Biochemist: Our target is a Xylariales protein containing an NADH:ubiquinone oxidoreductase intermediate-associated protein 30 domain: MPNSEPLFYLFGGYKPWIEQAWVSSDDRVRGGESQSYLVCSPDSSIATFRGDLDITALGGAGFASQRTVDPQSWDLLDYQGLRLGIIEGDGKKYTLVLKDEVPAKRSDGRDESSINWEFDFVAEKGDITISWEDFKPTYRGKPKEDATPLRLDHIKRISFMMRSFFGEQHGSFKLDIKYIAATQPNNQAQD

The starting minibinder has 65 residues: MKKPLEDMTPEELFELLQKIFDEYPEYFGKDQNVIDNYLYQFYRNPEAMRKFIKEFQEFLEELEQ

Predicted complex (target, then binder):
């Protein structure tokens, strides 16, 4: 019953997308000019993650991202993973990122680094079902294979990311998203 | 004794790059998400990392002139 399974919507579906719940974190330092936007359709049923990816600065390490604003807290402990509904994608490579913490502030006002839980996907029309183990942990960009498992009862941020990888992709990008949802609890699964 | 960049291993380059980003917030900012995403890409391309570090060090030397 894959297409008839109940979904717990985080955004989209029976829940509106809210533009003000998202903020950009783009490559804008020292000559970086990457830009991103998350824009909702007039009826708030669809979000478009779009922008331009600049490869002329930082040696070509351009990126653009949109993240949920703090505070957020999703308790997804009883779910099997996420599903991402794509209405239209540009065939480029994107990353869905989860955090189970908000970065702590240092005494000097800088954020501490924290673990990103990353899932790469190619933006094509359709639904992508993602199990929790498909998210891979990184810390300061490096794989963090000894990370404590993702704390599903403390999901604090969700992000969409587009990275240039030194010119493997660049320029305009566009991803139309119908929803982000948690997949239904399965009490018939092994306890 | 500092190693020439061409003799550094990828791990040594990555450690140096992290120090550069931490020491020069006036050029790279304090947004850790931004820094971590630069690091993500450079970690996966050591030659791009070596080139960037070299260019940044040359930039700093020019400022002292």

Where do they meet?

Structural biologist: The binder's second helix lies across target strands bearing Phe63, Met161 and Arg163. Surrounding target loops offer hydrophobic Leu58 and Phe166 and charged Asp111, Arg140 and Lys142. All structures and binding effects here are computed, not measured.

Biochemist: Is changing the binder's Glu11 to Arg good or bad for binding?

Structural biologist: Bad, by prediction. Glu11, in the first helix, forms a salt bridge with target Lys142. Arginine finds no stable partner, probably because it shares the lysine's charge. The starting design remains our baseline.

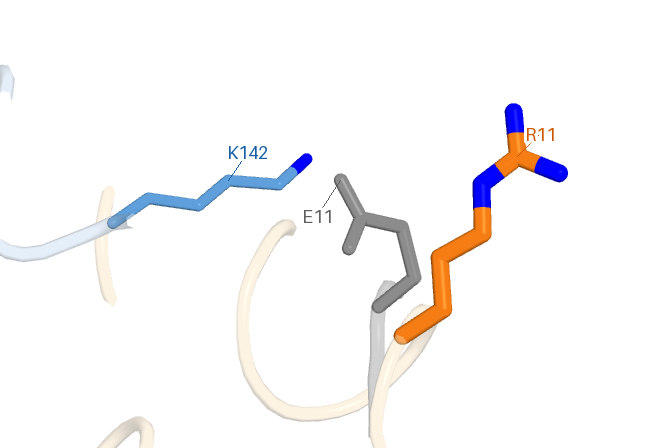
Binder Glu11 (gray) to Arg (orange), with target Lys142 (blue). In every panel, a dashed line is a polar contact in that particular model; only those that persist from model to model count as bonds in the text.

Biochemist: True or false: Phe42 to Tyr would cost some binding.

Structural biologist: False; predicted binding is retained. Either ring at this second-helix position rests against target Ala61 and Phe166. The hydroxyl adds a hydrogen bond to the target's Leu58 backbone, and binder Gln18 gains one to target Arg140, without evident benefit. Phenylalanine stays.

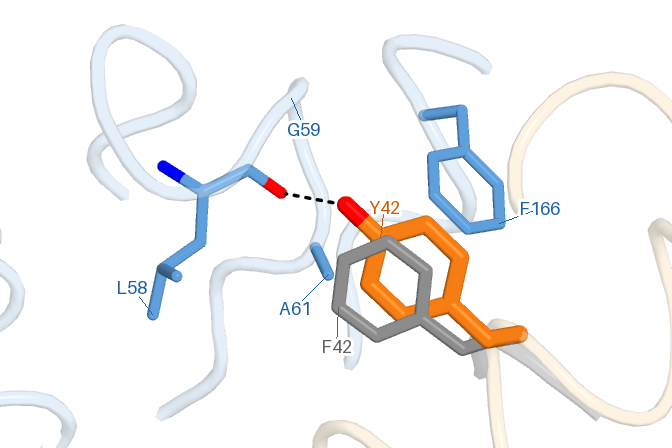
Phe42 to Tyr, with target Leu58, Gly59, Ala61 and Phe166.

Biochemist: How does Arg44 to Tyr alter the interaction?

Structural biologist: The predicted interaction is greatly diminished. Arg44, ending the second helix, hydrogen-bonds to the backbone of target Gly141, whereas tyrosine only grazes target Pro143. A rigid ring presumably cannot reproduce arginine's flexible reach.

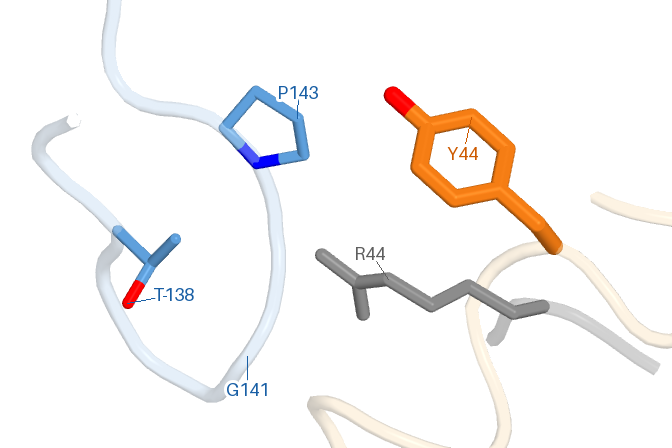
Arg44 to Tyr, with target Thr138, Gly141 and Pro143.

Biochemist: Good or bad: Gln32 to Ala?

Structural biologist: Good, in the prediction, and this mutant becomes the baseline. Early in the second helix, glutamine contacts target Asp111 and hydrogen-bonds to target Ser113. Alanine gives up Ser113 but adds a bond from its own backbone to Asp111, and binder Lys30 pairs with that aspartate, backbone to backbone. A smaller side chain may let the main chains settle together.

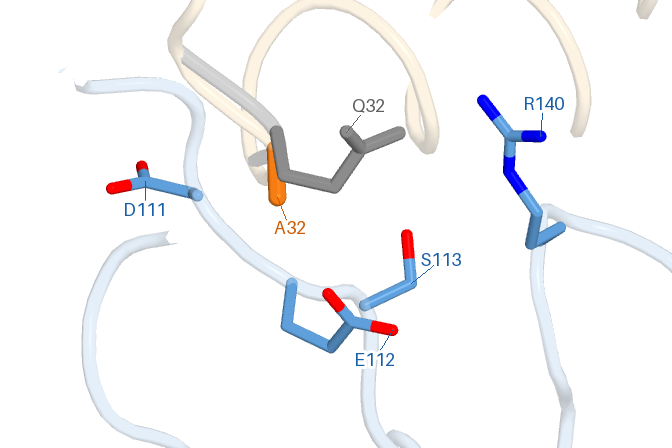
Gln32 to Ala, with target Asp111, Glu112, Ser113 and Arg140.

Biochemist: True or false: on this new baseline, Phe42 to Tyr would cost binding.

Structural biologist: False; computed binding again holds level. Tyrosine keeps the contacts with target Ala61 and Phe166 and bonds to the target's Leu58 backbone, perhaps only repaying the cost of taking its hydroxyl out of water. It is not adopted.

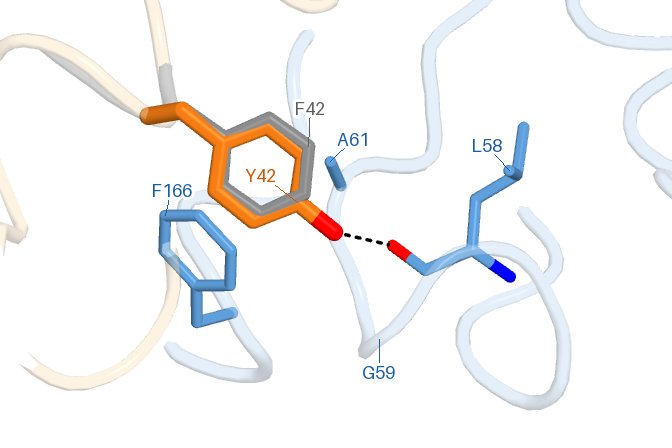
Phe42 to Tyr, beside target Leu58, Gly59, Ala61 and Phe166.

Biochemist: What does Tyr38 to Leu do to the interaction?

Structural biologist: It enhances the modelled interaction. From the middle of the second helix, tyrosine touches target Asp27, Leu58 and Phe63. Leucine trades Asp27 for target Ala61, suggesting that a compact, nonpolar side chain better fits this hydrophobic patch. Elsewhere, target Arg140 gains a hydrogen bond with binder Gln18 and loses its salt bridge with binder Asp36. Leu38 joins Ala32 in the baseline.

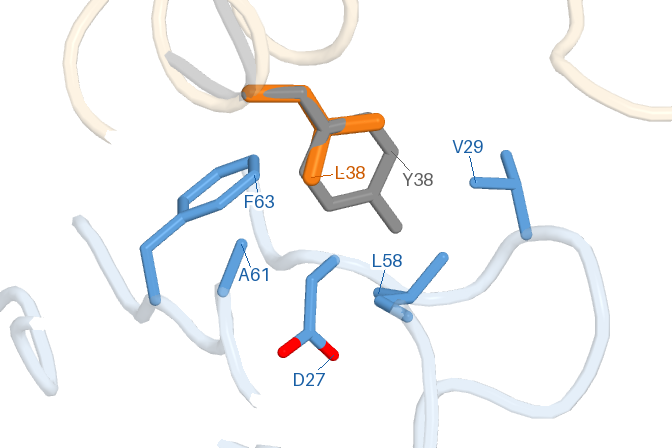
Tyr38 to Leu, with target Asp27, Val29, Leu58, Ala61 and Phe63.

Biochemist: Is Tyr27 to Met good or bad?

Structural biologist: Neither, as predicted. This loop tyrosine only brushes target Val29 and Arg30. Methionine sits more fully against Arg30, but that apparently adds little, so the baseline stands.

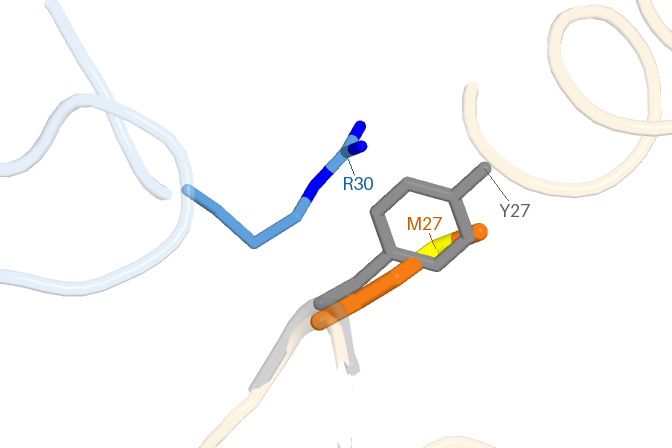
Tyr27 to Met, with target Arg30.

Biochemist: True or false: Asp36 to Trp would sacrifice some binding.

Structural biologist: True, and the predicted loss is large. Asp36, in the second helix, hydrogen-bonds to target Ser113 and lies against target Arg140. Tryptophan still touches the arginine and reaches target Asn116, but loses the bond. This polar spot seems to suit a small acid over a bulky ring.

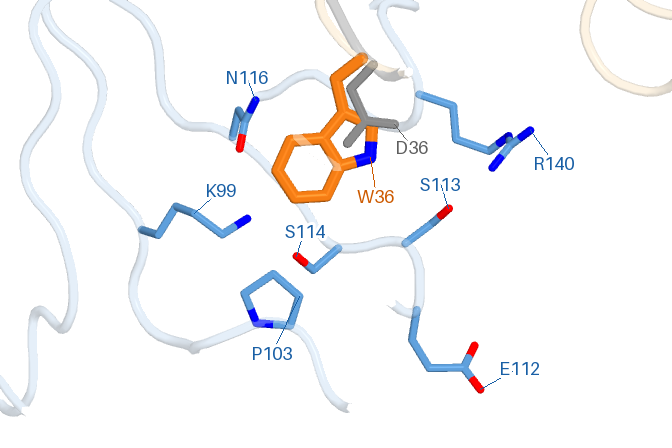
Asp36 to Trp, with target residues including Ser113, Asn116 and Arg140.

Biochemist: How does the Tyr40 to Ser substitution affect the interaction?

Structural biologist: The computed interaction is diminished. This second-helix tyrosine spans target Glu118, Thr138, Gly141, Arg163 and Phe165. Serine keeps Gly141 and hydrogen-bonds to Arg163, while binder Asn37 loses its own bond to that arginine. The missing broad contact probably explains the decline.

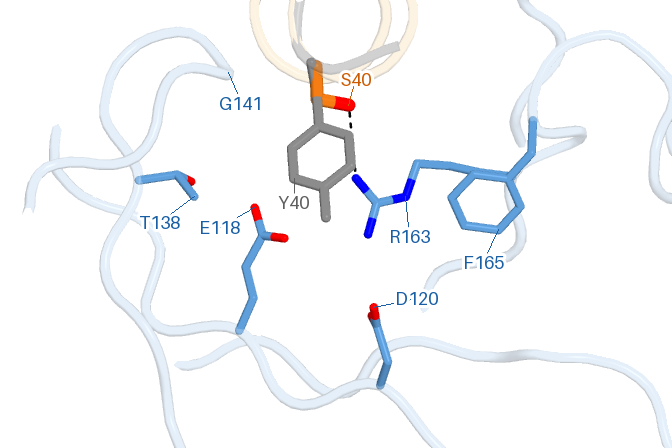
Tyr40 to Ser, with target Glu118, Thr138, Gly141, Arg163 and Phe165.

Biochemist: Good or bad for binding: Asp31 to Gln?

Structural biologist: Neither, by prediction. This loop aspartate sits near target Asp111, another negative charge. Glutamine removes that pairing but only skims target Ser25 and Asp111. Any repulsion is presumably mild, and Asp31 stays.

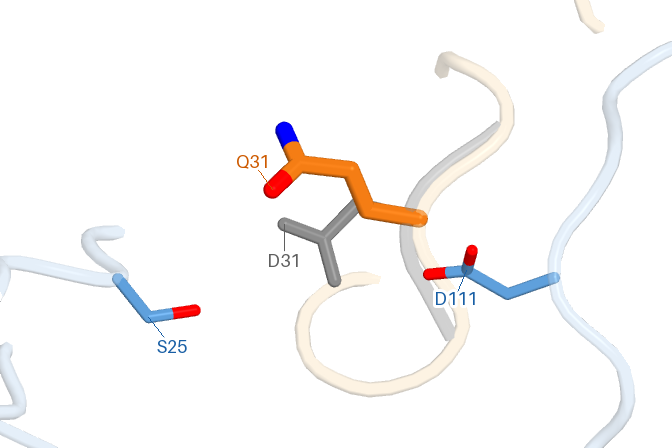
Asp31 to Gln, with target Ser25 and Asp111.

Biochemist: True or false: Asn45 to Asp would weaken binding.

Structural biologist: False; binding is expected to hold. In the loop after the second helix, these similarly shaped residues both lean on target Phe166. The baseline keeps asparagine.

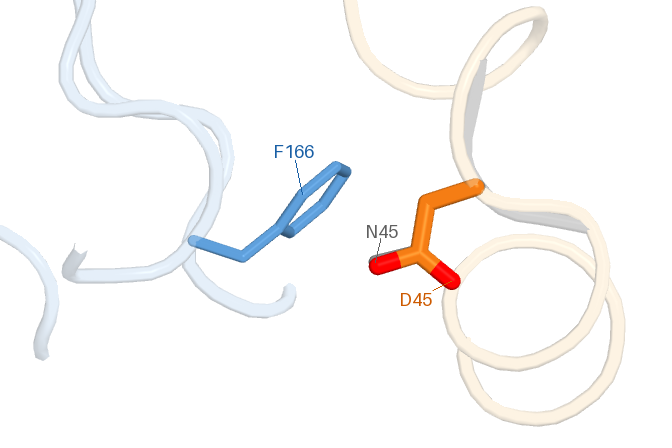
Asn45 to Asp, with target Phe166.

Biochemist: How does Asn37 to Phe change the interaction?

Structural biologist: The predicted interaction is sharply diminished. Asn37, in the second helix, nestles against target Phe63 and Met161 and hydrogen-bonds to target Arg163. The mutant cannot be placed reliably, so its contacts are unknown. Phenylalanine cannot make that bond and may be too large.

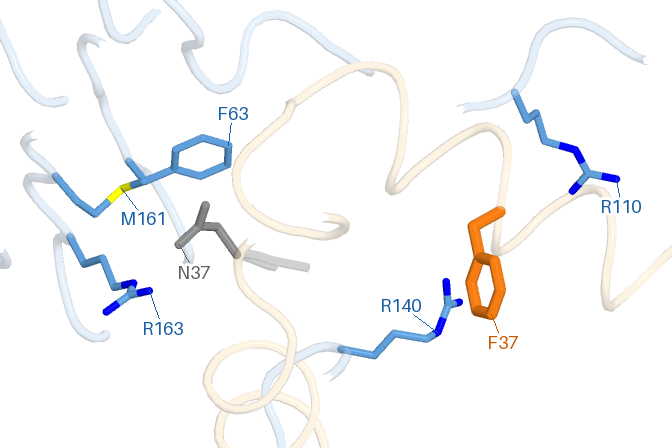
Asn37 to Phe, overlaid on the baseline's pose, with target Phe63, Met161 and Arg163.

Biochemist: Is Asn45 to Leu good or bad?

Structural biologist: Bad, as modelled. Leucine still meets target Phe166, but binder Gln41 no longer packs against target Phe165, and binder Arg44 loses its bond to target Gly141. Since aspartate is tolerated, a small polar residue here may help position its neighbours.

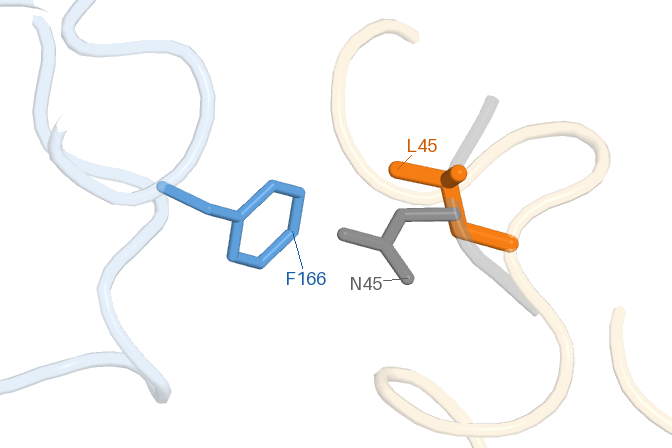
Asn45 to Leu, with target Phe166.

Biochemist: True or false: Asn37 to Arg would cost binding.

Structural biologist: True; predicted binding falls steeply. Arginine retains target Phe63 and Met161 but hydrogen-bonds to target Ser65 instead of Arg163. Binder Ala32 loses its bond to target Asp111, and binder Asn33 its bonds to target Ser65 and the Ser25 backbone. Together with phenylalanine, this suggests little room for bulk.

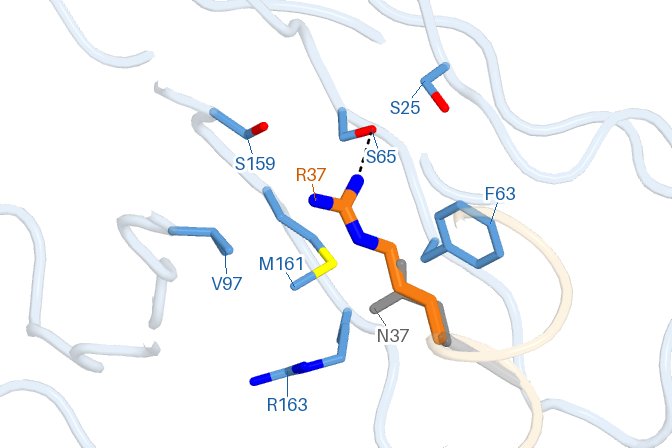
Asn37 to Arg, with target Ser25, Phe63, Ser65, Met161 and Arg163.

Biochemist: What effect does Phe28 to Tyr have?

Structural biologist: It leaves the predicted interaction essentially unaltered. Either ring in this binder loop lies against target Arg30, and the hydroxyl finds no bonding partner on the target. Phe28 stays.

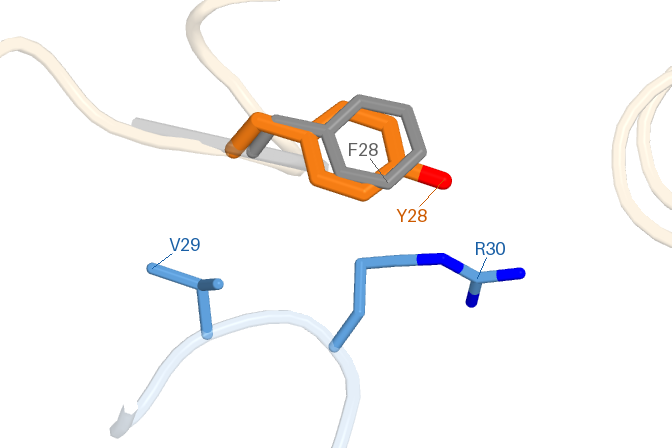
Phe28 to Tyr, with target Val29 and Arg30.

Biochemist: Good or bad: Asp22 to Glu?

Structural biologist: Neither, in the prediction. Asp22, in the first helix, forms a salt bridge with target Arg140. The longer glutamate pairs instead with target Arg106 and Arg110, keeping its backbone bond to Arg110, while binder Asp36 takes up the bridge to Arg140. The exchanges appear to balance, and the substitution is not kept.

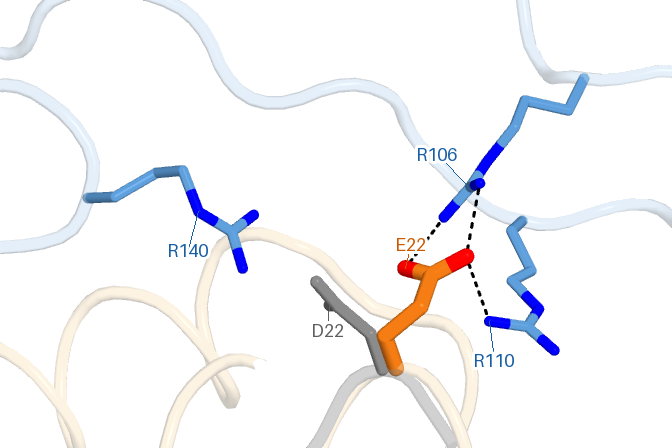
Asp22 to Glu, with target Arg106, Arg110 and Arg140.

Biochemist: Which design is best overall?

Structural biologist: The one carrying Gln32 to Ala and Tyr38 to Leu, predicted to bind far better than the start: MKKPLEDMTPEELFELLQKIFDEYPEYFGKDANVIDNLLYQFYRNPEAMRKFIKEFQEFLEELEQ

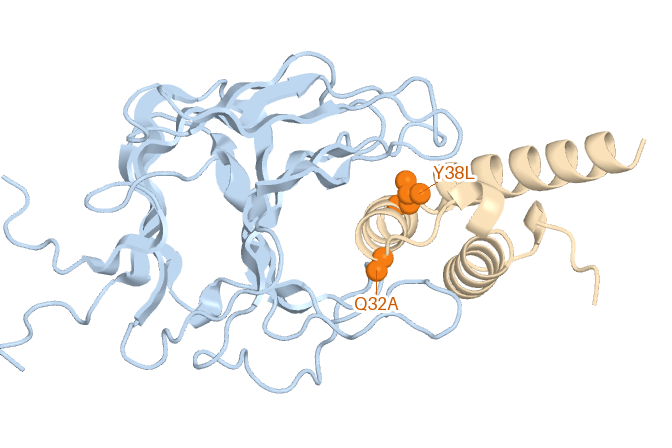
The final complex, with the target pale blue, the binder pale orange and the substituted side chains as orange spheres.

Biochemist: So what does this target want from a binder?

Structural biologist: The predictions favor an interface carried by the binder's second helix. They prefer a small residue at 32, where the backbone meets target Asp111, and a compact hydrophobe at 38, against target Leu58, Ala61 and Phe63. They also favor keeping the binder's short hydrogen-bonding Asp36 and Asn37, broad aromatic Tyr40, long donor Arg44, acidic Glu11 and a small polar residue at 45. Binder Gln41 bonds extensively to the target's backbone, though no mutant tests it.

They argue against bulk at binder positions 36 and 37, a much smaller residue at 40, tyrosine at 44, leucine at 45 and charge reversal at 11. An added hydrogen bond or salt bridge, as at 42 or 22, does not by itself improve predicted binding.